An aspartate in a helix of SixA, a bacterial phosphohistidine phosphatase, meets an unusual group of partners in the starting antibody Fv: an arginine from the heavy chain (HC), an arginine from the light chain (LC), and a nearby aspartate of like charge. All structures here are models of target and binder together, so the outcomes drawn from them are predictions, not measurements.

The target sequence is: MKTLFLVRHAKSSKDDPSLPDRERPLNDRGRQDAPEMGKRLAERKLKPDLLLSSPALRALTTAQLIADELGYARKDIALDDQLYATSAEELLAVVRALDKKLDCVMLFGHNPEFTDFAHRLSDEITDMPTCAVARFSFDTKAWEDVGEITPSKVTLESPKE

The starting Fv is: VH: EVQLVESGAEVKKPGASVKVSCKASGYNITKHATHWVRQAPGQRLEWMGWISPVTRLKKYSQKFQDRVTITRDTSASTAYMELSSLRSEDTAIYYCARDYNDYGSDDESADLIRFAYWGQGTLVTVSS VL: QSALTQPASVSGSPGQSITISCTGTSSDVGGMDLVSWFQQHPGKAPKLMLYDVSKRPSGVSSRFSGSKSGNTASLTISGLQAEDEADYYCSSRGKNLQWVFGGGTKLTVL

The two are predicted to dock like this:
């Protein structure tokens, strides 16, 4: 069983237009939503093997706030440039390259590519709002099968639901 | 202490291959990306490729993609770059370089710093 | 493919400020805020001086500053000192995770 979580970063601020895109922070709502989604995951006893984040501040902060609720050390969050300014095809390549010893992995990133990737994995998903968490279960022992096999379970949650 | 220590200088003939190692200490090699960059005498730095910190995925410069192979051995904390079909213009210093994930304070210092640390360089000389 | 364009050399006197340019395209320097600058003394590995256009890693003097306008990034060194004499390289990320370096600039302190 391989379990993949796709998390679109929580709501960000555009209040300071002088900031580079990578440095745009979460706004107040985003800072409230990310811990709430983390608490929901913690209530289900989720223990991910790896949190992998875009290096953009809004994605990394979302990952950090969720990690806090899961008891996952912030310093153990991995950063990957392939999750920033990317595509569904590149995201699929990242997932298919994951170490076979990892069974539960959470990716943190951006639209439109996270919605596009989620839709490619299951056509049930047509939009991922901010801080949405899409869960995909695959009946396999190999990450290389992702994109070739249909997930056995798909769920989508967001702060308003 | 973070260190990247590369293998010793090599002398090769045209058509041969070379494999340079980069041993990492003071950190977990699966947490930080490793790049390979070369510099011919008196020439600019050239990016050769990169290996993902947490996956087996690699990206290569278009110039080198037909001849370069980048790998790592997590148990030995070592990255490798192999360049095949060597030519005299491949005479260069070959560097490994490492990114750094800056997880300082919760909000202001969470950065990915690319090419943050460098090995000492490995001179590869290709001559007949 | 092509190196980012830098001037071959620049010079200045101690105490002056100098600027080194790095020109790319809209798909690298212009399109992303991922420009880095490196200092290289003879016989030494490069040292990171700036990243993400204008950020300094720990231990780098505030005399080094960076900016970007359009497809051109700039490194400015104020209060020029003898030890600043070195080669300087820029880098940027393009599409498909392709990193590129500039051709390098030799800084001479007169």
């Amino acid at each position: 069983m391989k379990t993949l979580f796709l998390v679109r970063h929580a709501k960000s601020s555009k209040d300071d237009p002088s900031l580079p895109d990578r440095e745009r922070p979460l706004n107040d709502r985003g800072r409230q939503d990310a811990p709430e989604m983390g608490k929901r995951l913690a209530e289900r006893k989720l223990k991910p093997d790896l949190l992998l984040s875009s290096p953009a501040l809004r994605a990394l902060t979302t990952a950090q706030l969720i990690a806090d609720e899961l008891g996952y050390a912030r310093k153990d969050i991995a950063l990957d440039d392939q999750l920033y300014a990317t595509s569904a095809e590149e995201l699929l390549a990242v997932v298919r390259a994951l170490d076979k010893k990892l069974d539960c992995v959470m990716l943190f990133g951006h639209n439109p590519e996270f919605t596009d990737f989620a839709h490619r994995l299951s056509d049930e998903i047509t939009d991922m709002p901010t801080c949405a968490v899409a869960r995909f279960s695959f009946d396999t022992k190999a990450w290389e099968d992702v994109g070739e096999i249909t997930p056995s379970k798909v769920t989508l949650e967001s702060p308003k639901e | 202490e973070v260190q990247l220590v590369e293998s010793g200088a090599e002398v090769k003939k045209p058509g041969a291959s070379v494999k340079v190692s980069c041993k990492a200490s003071g950190y977990n090699i699966t947490k930080h990306a490793t790049h390979w960059v070369r510099q011919a005498p008196g020439q600019r730095l050239e990016w050769m490729g990169w290996i993902s910190p947490v996956t087996r995925l690699k990206k290569y410069s278009q110039k080198f993609q037909d001849r370069v192979t980048i790998t790592r051995d997590t148990s030995a904390s070592t990255a490798y770059m192999e360049l095949s079909s060597l030519r005299s213009e491949d005479t260069a210093i070959y560097y490994c370089a490492r990114d750094y994930n800056d997880y300082g304070s919760d909000d202001e210092s969470a950065d990915l710093i690319r090419f943050a640390y460098w090995g000492q360089g490995t001179l590869v000389t290709v001559s007949s | 493919q092509s190196a980012l364009t830098q001037p071959a050399s620049v010079s200045g006197s101690p105490g002056q400020s100098i600027t080194i340019s790095c020109t790319g395209t809209s798909s690298d320097v212009g399109g992303m805020d991922l420009v880095s600058w490196f200092q290289q003394h003879p016989g030494k590995a490069p040292k990171l001086m700036l990243y993400d256009v204008s950020k300094r890693p720990s231990g780098v003097s505030s005399r080094f500053s960076g900016s970007k306008s359009g497809n051109t990034a700039s490194l400015t060194i104020s209060g020029l000192q003898a030890e600043d004499e070195a080669d300087y390289y820029c880098s940027s990320r393009g599409k498909n995770l392709q990193w590129v370096f500039g051709g390098g600039t030799k800084l001479t302190v007169l």

Numbering runs sequentially along each chain, without an antibody scheme. Binder residues carry HC or LC, and the rest belong to SixA, including our helical aspartate, Asp81. Each round edits the best design so far, called the parent sequence, and is compared with it.

What happens if we lengthen a hydrophobic side chain in CDR-H2, with HC p.Val54Leu? Predicted affinity is much lower. HC Val54 rests against Leu52, in a strand of the target. Leucine offers similar chemistry with an extra carbon, but the variant cannot be placed reliably on SixA, so there are no new contacts to explain the loss. The parent sequence stays.

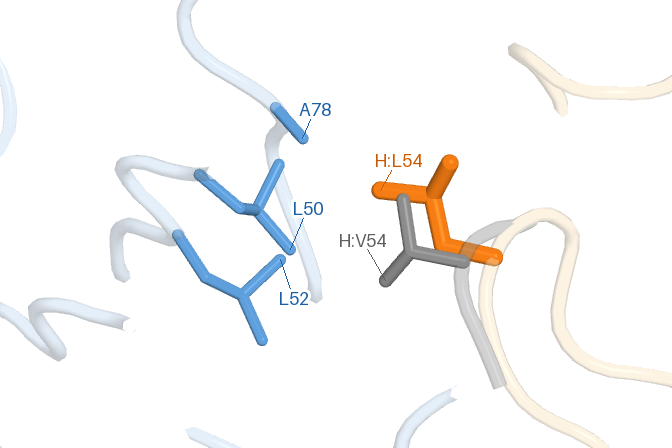
HC p.Val54Leu is shown near Leu50, Leu52 and Ala78, with the old side chain gray, the new one orange and target residues blue. Here and below, any dashes link polar atoms that lie close in one sampled model; only those that persist from model to model count as bonds in the text.

How does HC p.Lys59His fare, further along CDR-H2? It gives much higher predicted affinity and becomes the parent sequence. HC Lys59 only grazes Gln82 and Glu90, whereas histidine hydrogen-bonds to both. Its compact ring, able to donate and accept hydrogen bonds, plausibly suits this polar pair better than a flexible lysine does.

The neighbors adjust as well. HC Trp50 gains packing against Asp81, and HC Ser52 hydrogen-bonds to Asp80 and Gln82, while HC Thr55 leaves Ala97 and Leu98 and HC Arg56 loses its salt bridge to Glu144.

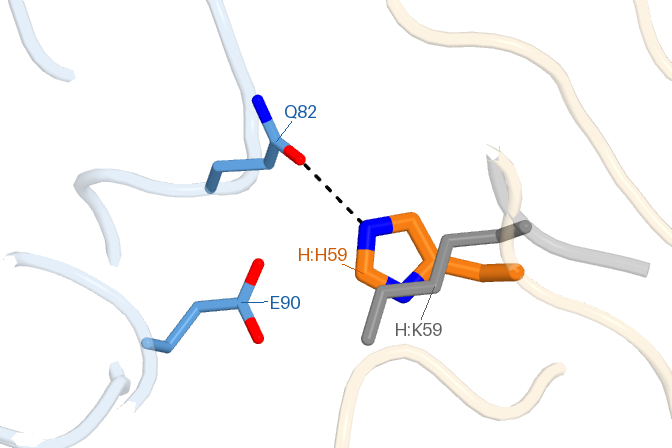
HC p.Lys59His is shown with Gln82 and Glu90.

Suppose we reverse a charge in CDR-H3 with HC p.Asp99Arg: what follows? Predicted affinity is far lower, and the edit is dropped. HC Asp99 is the like charge beside Asp81, so arginine looks attractive on paper, yet no dependable complex emerges. Perhaps the binder's aspartate helps shape its own loop.

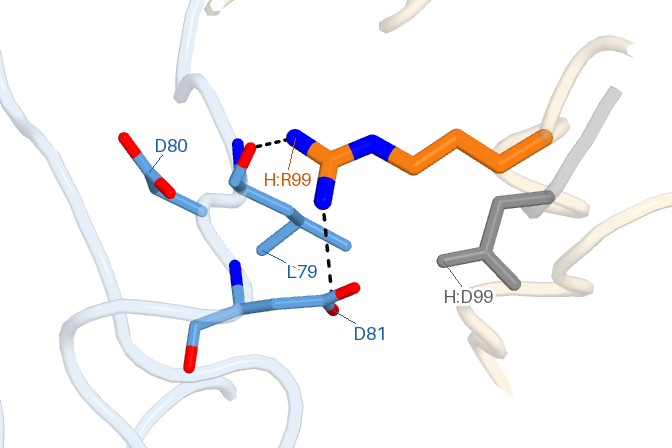
HC p.Asp99Arg is shown with Leu79, Asp80 and Asp81.

What if two acidic side chains become neutral, through HC p.Asp99Ser and LC p.Asp52Leu? The pair has much lower predicted affinity, and neither edit is kept. In the parent sequence, LC Asp52 of CDR-L2 touches Pro20 and forms a salt bridge with Arg22, despite lying near Glu23. Leucine cannot make that bridge, but with two edits and no trustworthy pose, we cannot assign the loss to either.

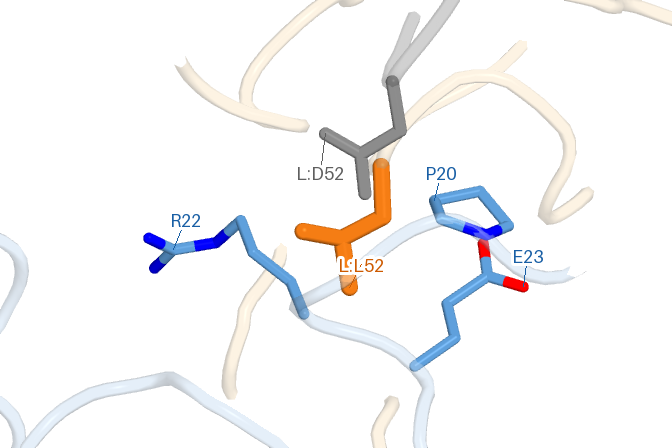
LC p.Asp52Leu is shown with Pro20, Arg22 and Glu23.

What does HC p.Val54Leu do with HC His59 in place? Predicted affinity is now higher, and the edit is carried forward. Leucine lies against Leu52 just as valine does, and the contact changes appear in CDR-H3. HC Asp102 gains a backbone-to-backbone hydrogen bond with Leu79, while HC Tyr103 shifts from Leu60 and Leu79 to Asp76 and Ala78. Only HC His59 distinguishes this round from the first, which suggests that it seats the binder in a way that accommodates leucine.

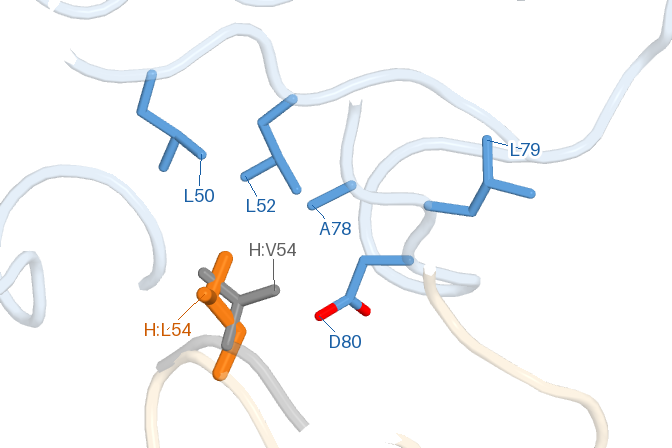
HC p.Val54Leu is shown with Leu50, Leu52, Ala78, Leu79 and Asp80.

What comes of a little more bulk in CDR-H3, with HC p.Ala110Val? Predicted affinity is about the same, so the parent sequence stands. Valine keeps alanine's backbone hydrogen bond to Arg22 and adds packing against Leu60, but HC Tyr100 loses a hydrogen bond to Asp81. The gain and loss may offset each other.

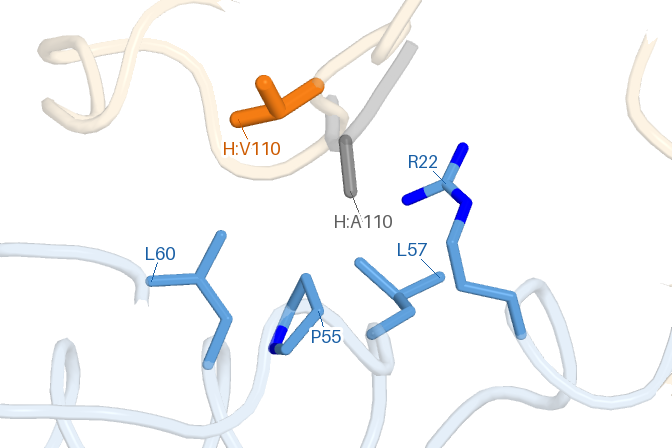
HC p.Ala110Val is shown with Arg22, Pro55, Leu57 and Leu60.

And if we remove one proline and introduce another, with HC p.Pro53Ala and HC p.Ala110Pro? Together they give higher predicted affinity, and both enter the parent sequence. HC position 53, in CDR-H2, has no consistent target contact before or after. HC Pro110 gives up the backbone hydrogen bond to Arg22 and settles against Leu60, while HC His59 gains packing with Glu90. Proline may steady CDR-H3 against a hydrophobic spot, though neither edit is tested alone.

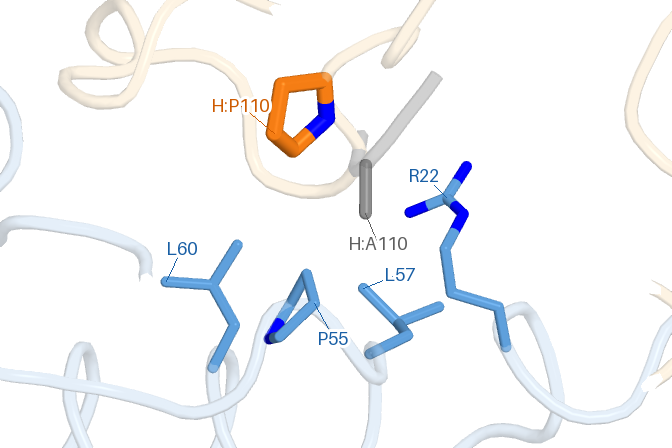
HC p.Ala110Pro is shown with Arg22, Pro55, Leu57 and Leu60.

How does the site respond to a long, positive side chain from HC p.Ser52Arg? Predicted affinity is much lower, and serine stays. In this parent sequence, HC Ser52 of CDR-H2 only brushes Asp80 and Gln82. Arginine could in principle pair with Asp80, but the variant finds no convincing pose, possibly for lack of room.

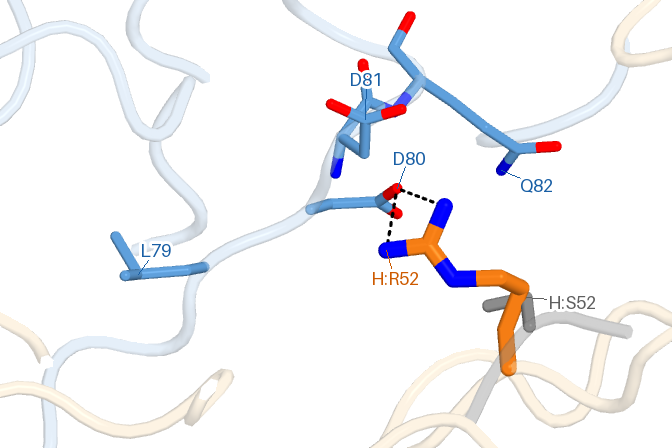
HC p.Ser52Arg is shown with Leu79, Asp80, Asp81 and Gln82.

What about the adjacent CDR-H3 edits HC p.Asp99Gln and HC p.Tyr100Gly? They leave predicted affinity far lower and are discarded. Glutamine replaces the like-charge encounter with a hydrogen bond to Asp81, but glycine loses the tyrosine's packing on Asp81 and its hydrogen bond to that residue's backbone. Some packing appears elsewhere, yet HC Leu57 and HC His59 lose contacts with Gln82. Glycine may loosen the loop, although the edits' effects cannot be separated.

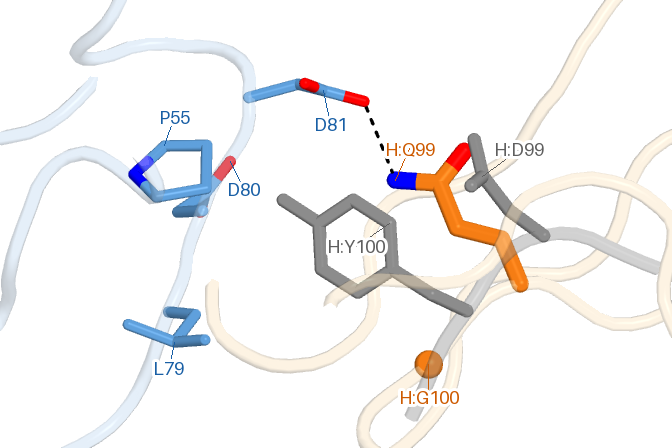
HC p.Asp99Gln and HC p.Tyr100Gly are shown with Pro55, Leu79, Asp80 and Asp81.

What would you expect from HC p.Glu108Asp, which shortens a CDR-H3 side chain and keeps its charge? The result is much lower predicted affinity, so glutamate remains. HC Glu108 only skims a patch that includes Arg31, Gln64 and Arg74, and the aspartate variant has no reliable placement. Such faint contacts do not explain so large a loss.

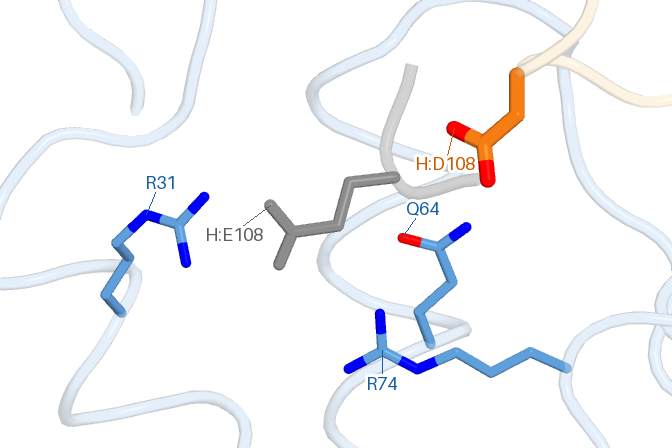
HC p.Glu108Asp is laid onto the earlier design's pose, with Arg31, Gln64 and Arg74.

Where do HC p.Asp106Ser and HC p.Glu108Ile take us, removing two charges from that loop? Predicted affinity is essentially unchanged, and neither is adopted. HC Ser106 packs against Lys75, which the aspartate scarcely reaches, while HC Ile108 remains at the fringe. HC Ser105 also gains packing with Leu60 and a hydrogen bond to the Arg74 backbone. Added contacts need not mean stronger predicted binding.

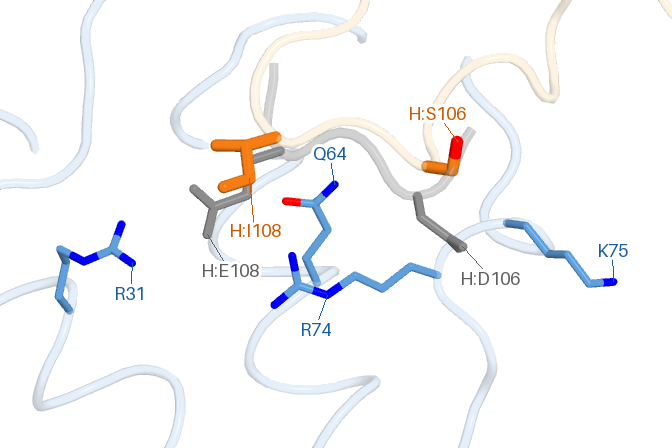
HC p.Asp106Ser and HC p.Glu108Ile are shown with Arg31, Gln64, Arg74 and Lys75.

How does an aromatic ring do in CDR-H3, with HC p.Leu112Tyr? Predicted affinity comes out much lower, and leucine is retained. HC Leu112 nestles against Arg22, Pro55 and Leu79. Tyrosine keeps these partners and adds a hydrogen bond to the Pro55 backbone, so the contacts alone do not account for the result. The spot may be selective for leucine's shape.

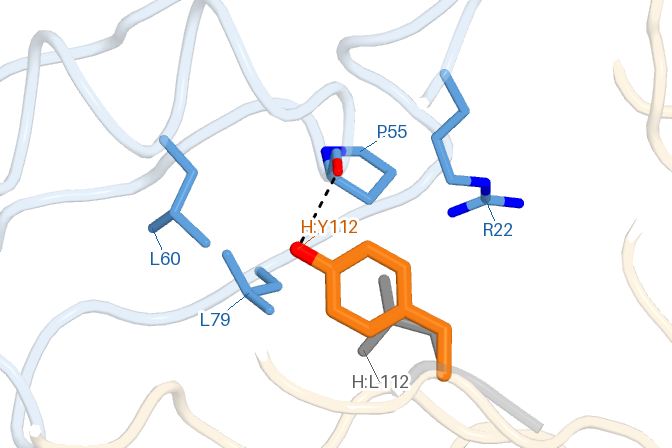
HC p.Leu112Tyr is shown with Arg22, Pro55, Leu60 and Leu79.

What if only the branching changes, with HC p.Leu112Ile and, in CDR-L1, LC p.Leu34Ile? This variant is far lower in predicted affinity and is set aside. HC Ile112 keeps Leu79 but loses Arg22 and Pro55, while LC Ile34 keeps Tyr84 but loses Arg22. HC Tyr100 also parts from Asp81, and HC Asp102 from Leu79. Branching closer to the backbone may spoil the fit around Arg22, though either edit could be responsible.

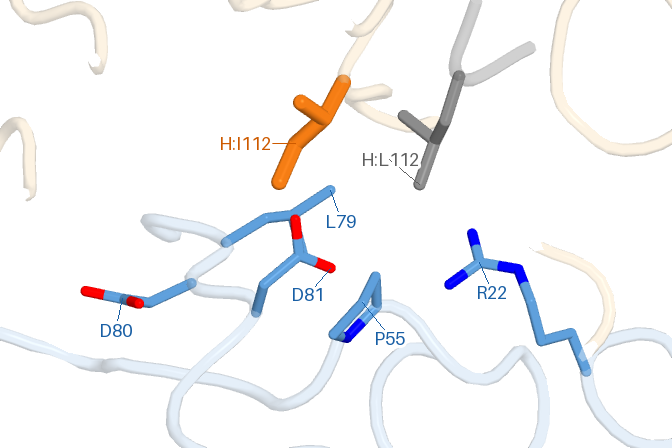
HC p.Leu112Ile is shown with Arg22, Pro55, Leu79, Asp80 and Asp81.

What does the charge reversal HC p.Glu108Arg bring? Predicted affinity hardly moves, and the parent sequence is kept. Like glutamate, arginine makes only glancing contact, here with Leu57 and Gln64. A negative charge therefore seems unnecessary at this position, and the loss with aspartate remains unexplained.

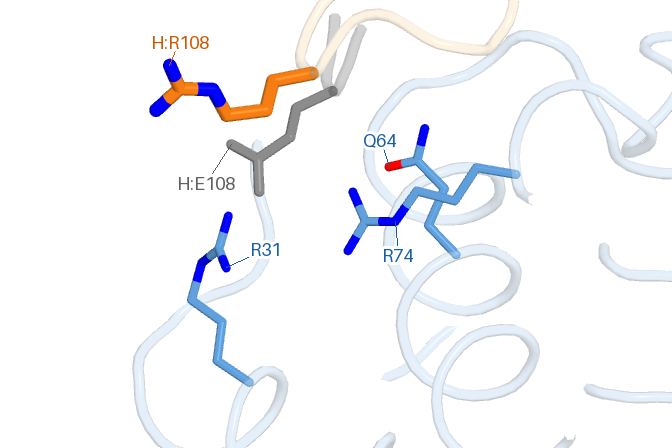
HC p.Glu108Arg is shown with Arg31, Gln64 and Arg74.

How do HC p.Tyr100Pro and, in CDR-L2, LC p.Lys55Ser work together? Much lower predicted affinity results, so both are left behind. Proline loses the tyrosine's hold on Asp81. Serine removes the lysine's like charge near Arg22, but trades a salt bridge with Glu23 for a hydrogen bond. Despite new contacts with Arg22 and Pro20 elsewhere, HC His59 lets go of Glu90. Both variants lacking HC Tyr100 fare poorly, which suggests it matters, but each carries a second edit.

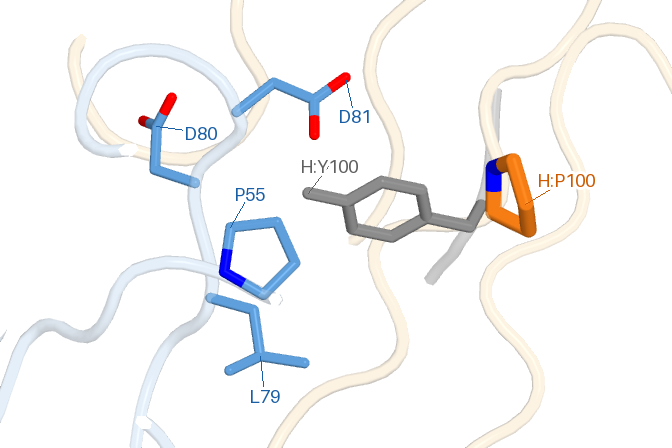
HC p.Tyr100Pro is shown with Pro55, Leu79, Asp80 and Asp81.

What happens when CDR-L3 takes a small hydrophobic side chain, through LC p.Arg93Val? Predicted affinity is far lower, and arginine stays. LC Arg93 forms a salt bridge with Asp81 and hydrogen-bonds to the backbones of Asp81, Tyr84 and Ala85. Valine's side chain can do neither, a likely reason why the variant has no well-defined pose.

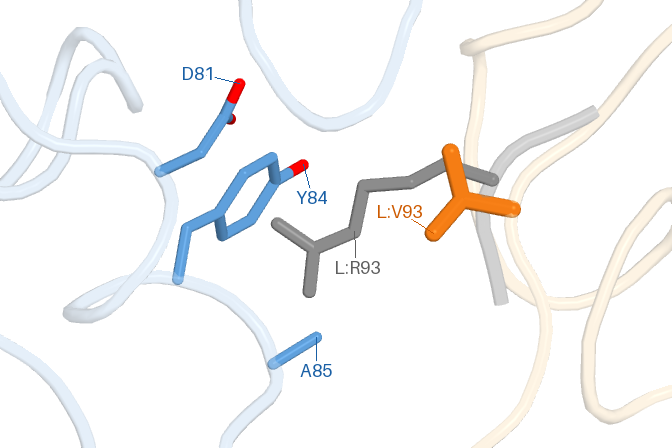
LC p.Arg93Val is laid onto the earlier design's pose, with Asp81, Tyr84 and Ala85.

The best design overall carries HC p.Pro53Ala, HC p.Val54Leu, HC p.Lys59His and HC p.Ala110Pro. Its predicted affinity is much higher than that of the starting Fv, and its interface is modeled with confidence.

Its sequence is: VH: EVQLVESGAEVKKPGASVKVSCKASGYNITKHATHWVRQAPGQRLEWMGWISALTRLKHYSQKFQDRVTITRDTSASTAYMELSSLRSEDTAIYYCARDYNDYGSDDESPDLIRFAYWGQGTLVTVSS VL: QSALTQPASVSGSPGQSITISCTGTSSDVGGMDLVSWFQQHPGKAPKLMLYDVSKRPSGVSSRFSGSKSGNTASLTISGLQAEDEADYYCSSRGKNLQWVFGGGTKLTVL

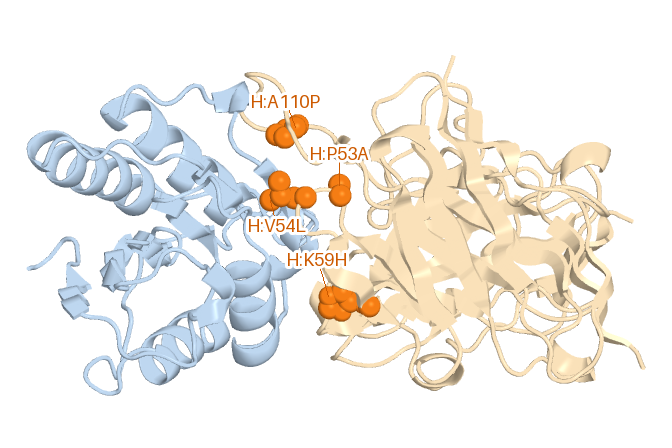
The final complex is shown with SixA pale blue, the binder pale orange and the side chains that differ from the start as orange spheres.

So what does SixA want from a binder? The predictions favor surrounding Asp81 with arginines at LC 93 and HC 114 and a tyrosine at HC 100, and offering Gln82 and Glu90 a hydrogen-bonding histidine at HC 59. They favor leucine at HC 112 against Arg22, Pro55 and Leu79, and leucine at HC 54 against Leu52 once that histidine is present. Proline at HC 110, against Leu60, is favored in company with alanine at HC 53. The best model also keeps LC Leu34 against Arg22 and Tyr84, with LC Asp52 and LC Lys55 matching the charges of Arg22 and Glu23.

The predictions argue against arginine at HC 52, valine at LC 93, reshaping HC Leu112, and aspartate at the otherwise tolerant HC 108. They also favor leaving HC Asp99 alone, since every variant that replaces it, singly or with another edit, has much lower predicted affinity, however awkward its charge looks beside Asp81.